A helix-and-strand minibinder against a putative protease/amidase

The starting design is a 63-residue minibinder that lays a helix and a pair of strands against a putative intracellular protease/amidase from Actinomycetes. All structures and binding effects described here come from a prediction model, not from laboratory measurement.

Target sequence: MRPGRGARSPRSPQLESPLVLADIDTAAYDAVFYPGGHGPMEDLASDADSARVITETLAADKPVALVCHGPAALVATSDAPGGPPFAGRRLTAFTNAEETQGGLAAKAPWLLQDRLRELGADFVEAEPWGPHVVVDGRLLTGQNPASSLPLAQELSAALR

Starting design: MEEYENGDDKVFEKLLVSISEEAEKGKPEPKVERSENIRIEIVPAPNKKGRPSFAVFIKKKNR

Structure prediction before any mutation:
């Protein structure tokens, strides 16, 4: 008789131990993904623990993927020794055109595209709202929500 | 054989898209990892204004 019950599934981590960024050991993971939404410009963009995660992951030659407003998390790396790790690298993110068309440009305290370029990114912009992904080594970025699927496909490929 | 590999990639890709869609709506919630080859961990950033943003950590099993 095969034991059918009693063993708890190890695939339910949310109920066992909430993780926080400060405690993340990047050596235990193969990649990190930063989804969009408006929050990253308010929290991740200035989060030192997130900056550590990004920097360590890239330094270990592992993918960092970010989509839409998720690239705001890169701004937190601006004070890294030697400068931000994305300086001089090709990337994309939610554009000024998309912020304007979405009605948020006048309300935003800063514009993500402008800030990333100011910090030295080689920003690659495509048509608003169309799918657009930029891959530069282990830095994978998607411009907008329509880019989420092709970005996930690039990340899947990078993890094979 | 290739069908099984594509299925795992497709499940992973749909999960990432789903997480992105929830984040855009401001309703992020933890996802139970369902791929036999990949584990994910959804980790919130500290946030003083309410709902935190998330970073999603990915570990390949058997690799």
């Amino acid at each position: 008789m095969r034991p059918g019950r009693g063993a708890r599934s190890p695939r339910s981590p949310q109920l066992e131990s909430p993780l926080v960024l400060a405690d993340i050991d990047t050596a235990a993971y193969d990649a990190v993904f930063y989804p969009g939404g408006h929050g990253p410009m308010e929290d991740l963009a200035s989060d030192a623990d997130s900056a550590r995660v990004i920097t360590e992951t890239l330094a270990a030659d592992k993918p960092v993927a970010l989509v839409c407003h998720g690239p705001a998390a890169l701004v937190a790396t601006s004070d890294a020794p030697g400068g931000p790790p994305f300086a001089g690298r090709r990337l994309t993110a939610f554009t000024n055109a998309e912020e304007t068309q979405g009605g948020l440009a006048a309300k935003a305290p800063w514009l993500l595209q402008d800030r990333l370029r100011e910090l030295g990114a080689d920003f690659v912009e495509a048509e608003p709202w169309g799918p657009h992904v930029v891959v530069d080594g282990r830095l994978l970025t998607g411009q907008n929500p329509a880019s989420s699927l092709p970005l996930a496909q690039e990340l899947s490929a990078a993890l094979r | 054989m290739e069908e099984y590999e594509n299925g795992d990639d497709k499940v992973f890709e749909k999960l990432l898209v789903s997480i992105s869609e929830e984040a855009e709506k401001g309703k992020p919630e933890p996802k139970v990892e369902r791929s036999e080859n990949i584990r994910i961990e959804i980790v919130p950033a500290p946030n003083k204004k309410g709902r935190p943003s998330f970073a999603v950590f990915i570990k390949k099993k058997n690799r």

The binder's third strand pairs with the target's D30 to F33 through backbone hydrogen bonds, and binder F57 sits among target L21, I24, Y29, V32 and V53. The binder's helix runs along the target helix spanning S148 to L159, while a binder loop reaches target D43 and L44. Each trial substitutes binder residues in the baseline, the best design so far.

The first trial combines L16K, V32I and A45R. Helix residue L16 rests against target F33 and A152, V32 in the first strand grazes target Q14, and loop residue A45 meets target D43 and L44. The set is predicted to be severely damaging. R45 forms a salt bridge with target D47, but K16 and I32 hold no lasting contact and the binder moves on the target. Placing a charge against a nonpolar patch at position 16 is a plausible cause, though it is not tested alone.

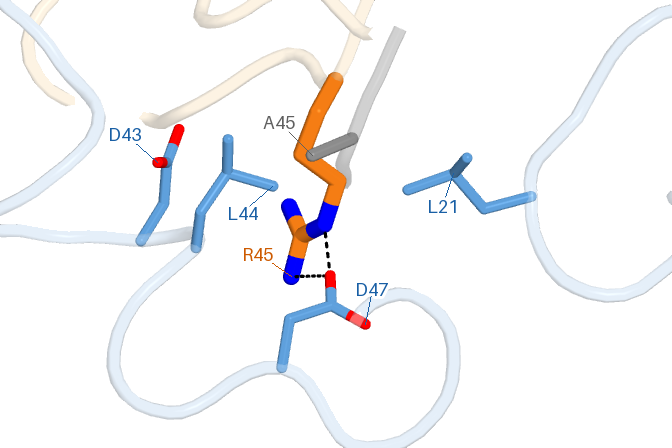
A45R beside target L21, D43, L44 and D47, with the old side chain gray, the new one orange and target residues blue. These views use one predicted model apiece and draw its polar contacts as dashes; the text follows the consensus of the predictions, so the two can differ.

Next, V43E replaces a second-strand valine that touches target L19, V20 and L21. The substitution is predicted to be damaging. The glutamate keeps L19 and reaches I24 but loses the other two target residues, probably because a carboxylate is poorly compensated for giving up water among aliphatic side chains.

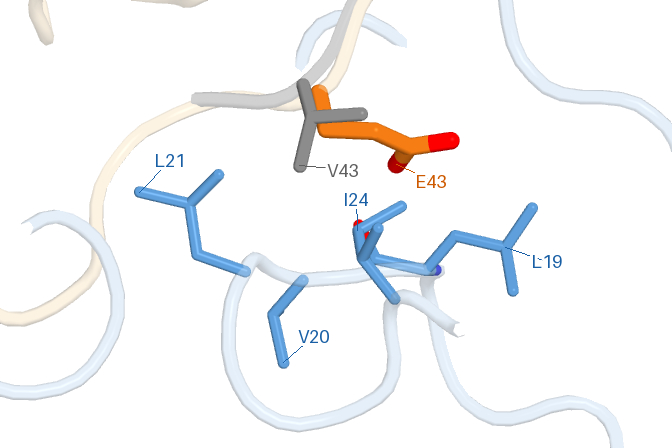
V43E with target L19, V20, L21 and I24.

The third trial makes L16I, K59P and K61P. L16 contacts target F33 and A152, K59 lies against target Y29 and pairs with D30, and K61 has no regular partner. These changes are predicted to be tolerated, with no gain, so the baseline stands. I16 preserves the leucine's contacts, P59 stays on Y29, and P61 brushes D30. The salt bridge to target D30 passes to binder K60, which may offset its loss at position 59.

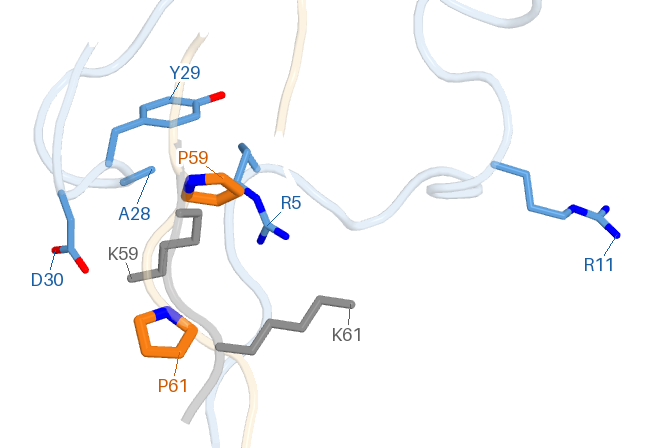
K59P and K61P near target A28, Y29 and D30.

I38F changes a second-strand isoleucine that has no persistent contact with the target. It is predicted to be advantageous and enters the baseline. The phenylalanine reaches target L159, which binder F12 and K60 also touch. The longer side chain seems to span a gap that isoleucine cannot, extending the nonpolar cluster around that leucine.

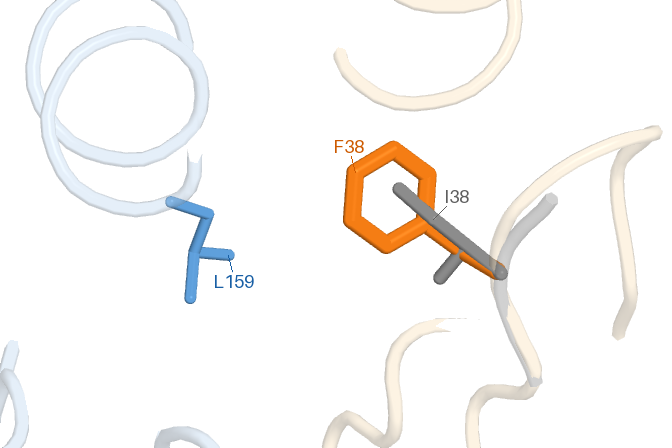
I38F with target L159.

The fifth trial joins E13L, V56L and K59E. Helix residue E13 contacts target A152 and Q153 and hydrogen-bonds to S156; V56 pairs with the backbone of target F33 and touches P35; K59 bridges to target D30. The combination is predicted to be damaging. L56 retains the valine's contacts, but L13 trades S156 for target L149, and E59 only skims the region around D30. The binder's D9 also loses its salt bridge to target R160. Lost polar pairings and an acid placed near an acid could both contribute.

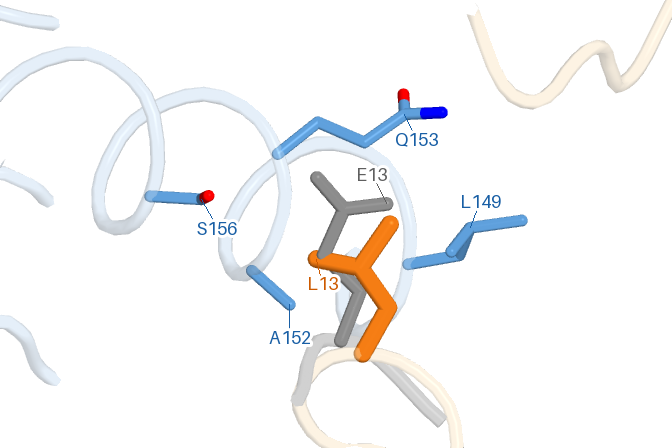
E13L among target L149, A152, Q153 and S156.

S20A, A45I and N47S follow together. S20 in the helix lightly touches target F33, P35, V67 and S148, A45 rests on target L44, and N47 now has no settled partner. The trio is predicted to be tolerated and is not kept. A20 remains a marginal contact, I45 reaches target L21, Y34 and D47, and S47 hydrogen-bonds to target D43. Losses elsewhere, including the bond from binder E24 to the backbone of target G37, may cancel these gains.

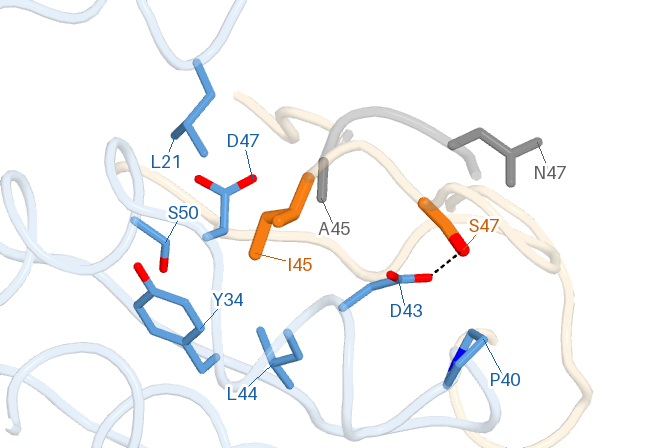
A45I and N47S near target L21, Y34, D43, L44 and D47.

F38V exchanges the ring touching target L159 for a small branched side chain. This is predicted to be damaging. Valine, like the original isoleucine, fails to engage the target, which supports the inference that position 38 needs reach as well as nonpolar character.

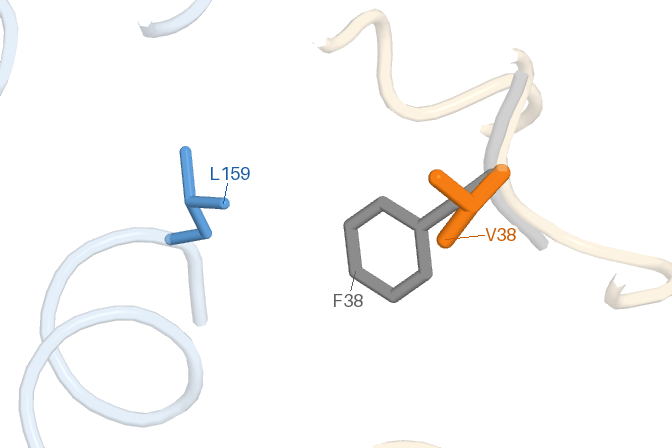
F38V with target L159.

D9E lengthens a helix residue that touches target S156 and forms a salt bridge with R160. The substitution is predicted to be tolerated, leaving the baseline unchanged. Glutamate keeps both interactions and lies more fully against R160. The flexible arginine can apparently meet either acid.

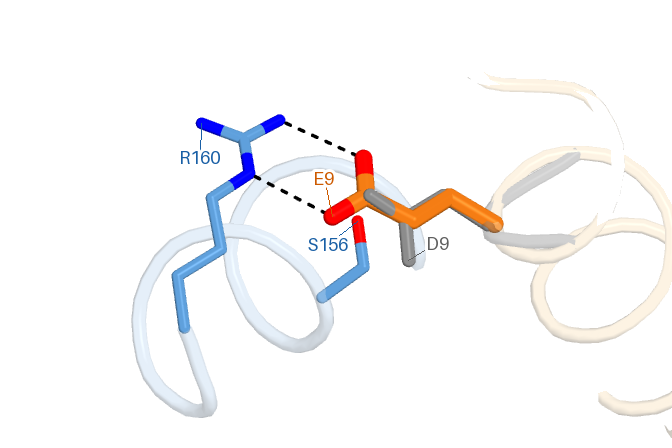
D9E with target S156 and R160.

F57Y adds a hydroxyl to the ring surrounded by target L21, I24, Y29, V32 and V53. The prediction is that it is damaging. Tyrosine touches the same residues, so the contacts alone do not explain the result. One possibility is that the hydroxyl is buried without a hydrogen-bond partner.

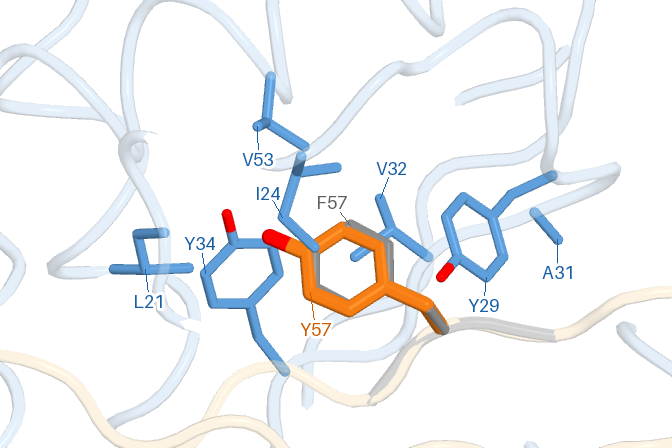
F57Y among target L21, I24, Y29, V32 and V53.

The tenth trial brings together L16F, S20T and F38K. L16 meets target F33 and A152, S20 has only glancing contacts, and F38 leans on target L159. Together they are predicted to be severely damaging. F16 spreads onto target S148, L151 and L155, and T20 settles against target V67, P145 and S148, while K38 abandons L159. That loss fits the earlier results at position 38, but the bulkier helix residues may also crowd the interface, since binder E13 and A23 lose contacts too.

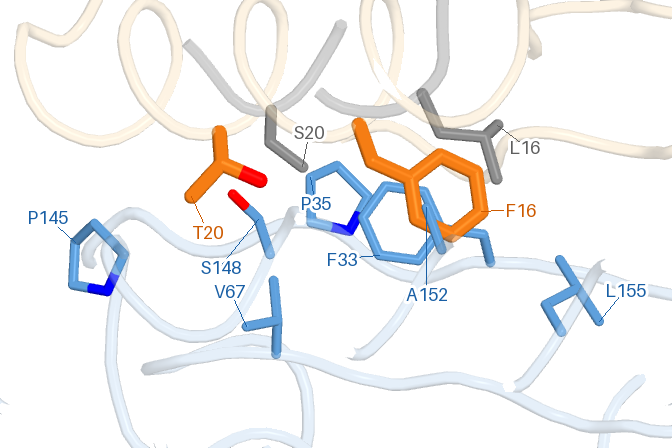
L16F and S20T with target F33, V67, P145, S148, A152 and L155.

V32F, E41A and I58R alter all three strands. V32 now touches target L15, E41 contacts target L19 and hydrogen-bonds to Y29, and I58 rests on target A31 while pairing with the backbone of D30 and A31. The outcome is predicted to be severely damaging. F32 makes a backbone bond with target E16, A41 loses Y29, and R58 keeps the strand pairing and reaches target L159. The binder repositions, and its F12 leaves target S156 and L159. Arginine may intrude on that nonpolar cluster, but no single substitution can be blamed.

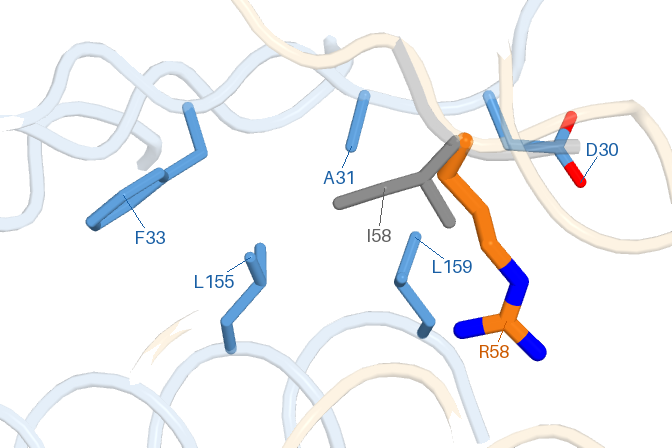
I58R with target D30, A31, F33, L155 and L159.

K59R swaps the lysine that touches target Y29 and bridges to D30 for another basic residue. It is predicted to be tolerated and is not adopted. Arginine only brushes target A28, Y29 and D30, suggesting that this salt bridge contributes little.

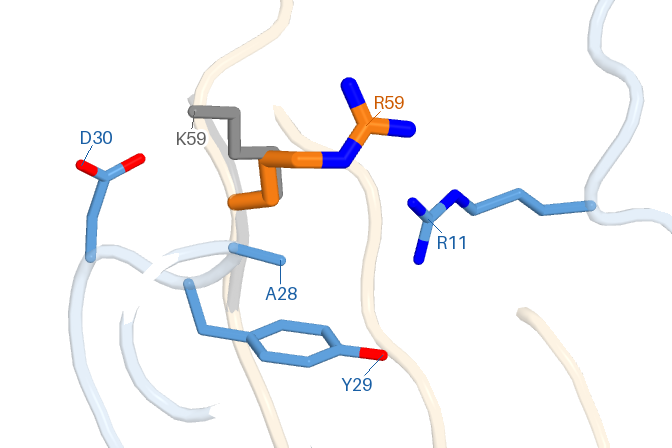
K59R near target A28, Y29 and D30.

R63N replaces the binder's last residue, which also forms a salt bridge with target D30. This too is predicted to be tolerated, without displacing the baseline. Asparagine makes only faint contact with D30. An ion pair at a presumably mobile, water-exposed chain end may be worth little.

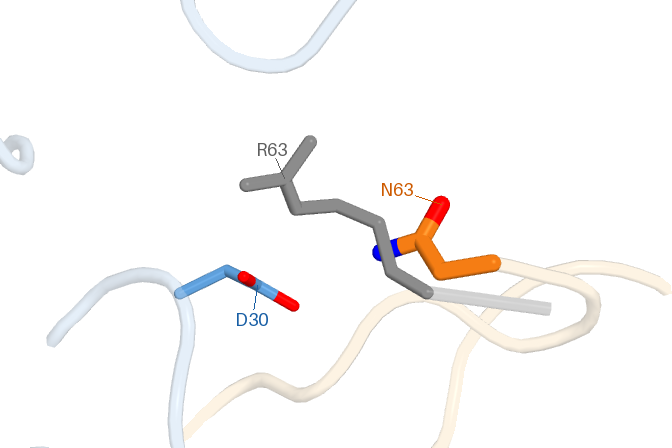
R63N with target D30.

The fourteenth trial combines D9E, K49S and K60R. D9 pairs with target R160, loop residue K49 grazes target E42, and K60 lies against target D30 and L159, hydrogen-bonding to both. The set is predicted to be advantageous, and all three substitutions join the baseline. E9 keeps the salt bridge and R60 keeps the hydrogen bonds. S49 sits against E42 and bonds to target D43 through both backbone and side chain; the backbone of binder K48 also bonds to D43, and binder S20 to target S148. Better anchoring of the loop is a reasonable explanation. D9E made little difference alone, but the shares of K49S and K60R cannot be separated.

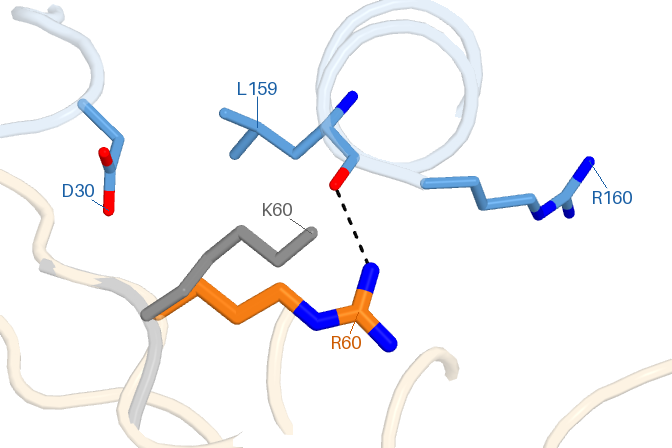
K60R with target D30, L159 and R160.

K25A shortens a helix residue with no sustained target contact. It is predicted to be tolerated and is not carried forward. Alanine is equally uninvolved, as expected for a position outside the interface.

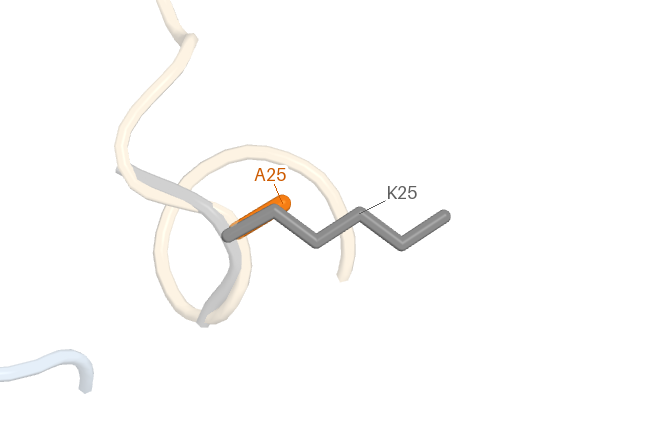
K25A, with no target residue close enough to be drawn.

S20A, I42V and N47S come next. S20 now touches target F33 and hydrogen-bonds to S148, I42 makes no regular target contact, and N47 skims target D43. The group is predicted to be tolerated, and the baseline holds. A20 keeps F33 without the hydrogen bond, and V42 stays clear of the target. S47 bonds to D43 while binder S49 loses its backbone bond there, so the loop may simply trade one donor for another.

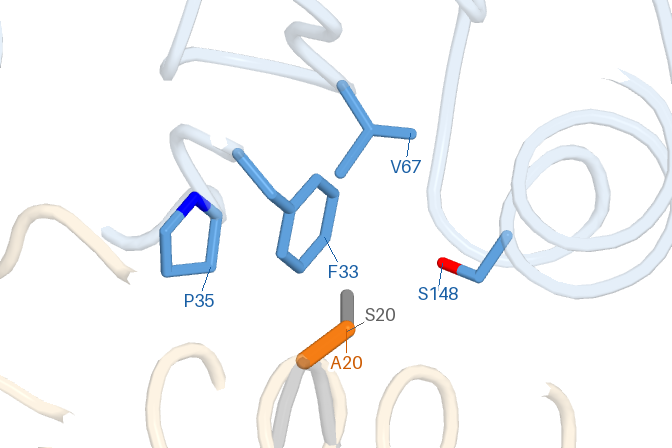
S20A near target F33, P35, V67 and S148.

S53F enlarges a loop serine that nestles against target G39, P40 and L44. The substitution is predicted to be damaging. Phenylalanine touches G39, D43 and L44 but loses P40, and binder A45 comes away from L44. The ring probably takes up too much room for the loop to lie close.

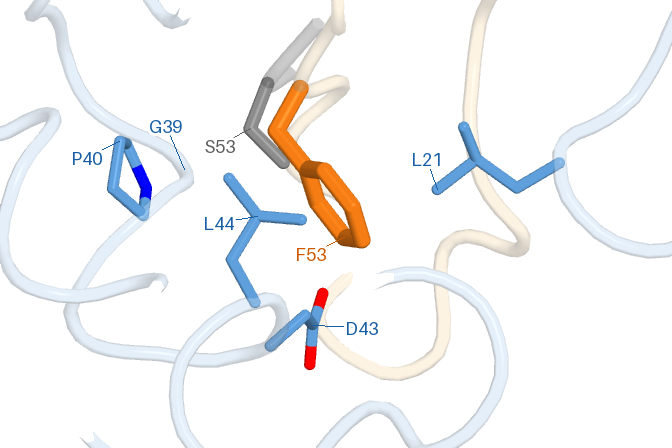
S53F with target G39, P40, D43 and L44.

The best design overall is that of the fourteenth trial, carrying D9E, I38F, K49S and K60R. It is predicted to be a large improvement on the start, with a confidently modelled interface.

Final design: MEEYENGDEKVFEKLLVSISEEAEKGKPEPKVERSENFRIEIVPAPNKSGRPSFAVFIKRKNR

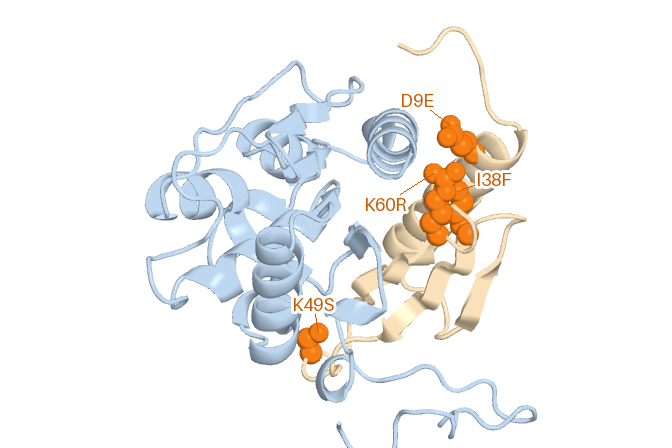
The whole final complex, with the target pale blue, the binder pale orange and the side chains that differ from the start as orange spheres.

The predictions favor a binder that pairs its strand, at positions 56 to 58, with target D30 to F33 and covers the nonpolar surface on either side. Binder position 57 prefers phenylalanine to tyrosine, position 43 prefers valine to an acid beside target L19 to L21, and position 38 does best with a large nonpolar ring that joins binder F12 at target L159. At position 16, leucine or isoleucine suits target F33 and A152, whereas lysine and phenylalanine appear only in sets predicted to be severely damaging.

Around this core, the favored design has an acid at position 9 facing target R160, a glutamate at 13 bonding to target S156, a small residue at 53, and loop hydrogen-bond donors such as S49 around target D43. The salt bridges from positions 59 and 63 to target D30 appear individually dispensable. The predictions argue against charges or hydroxyls in the nonpolar patches, a short side chain at 38 and bulk at 53, even when such changes bring new contacts.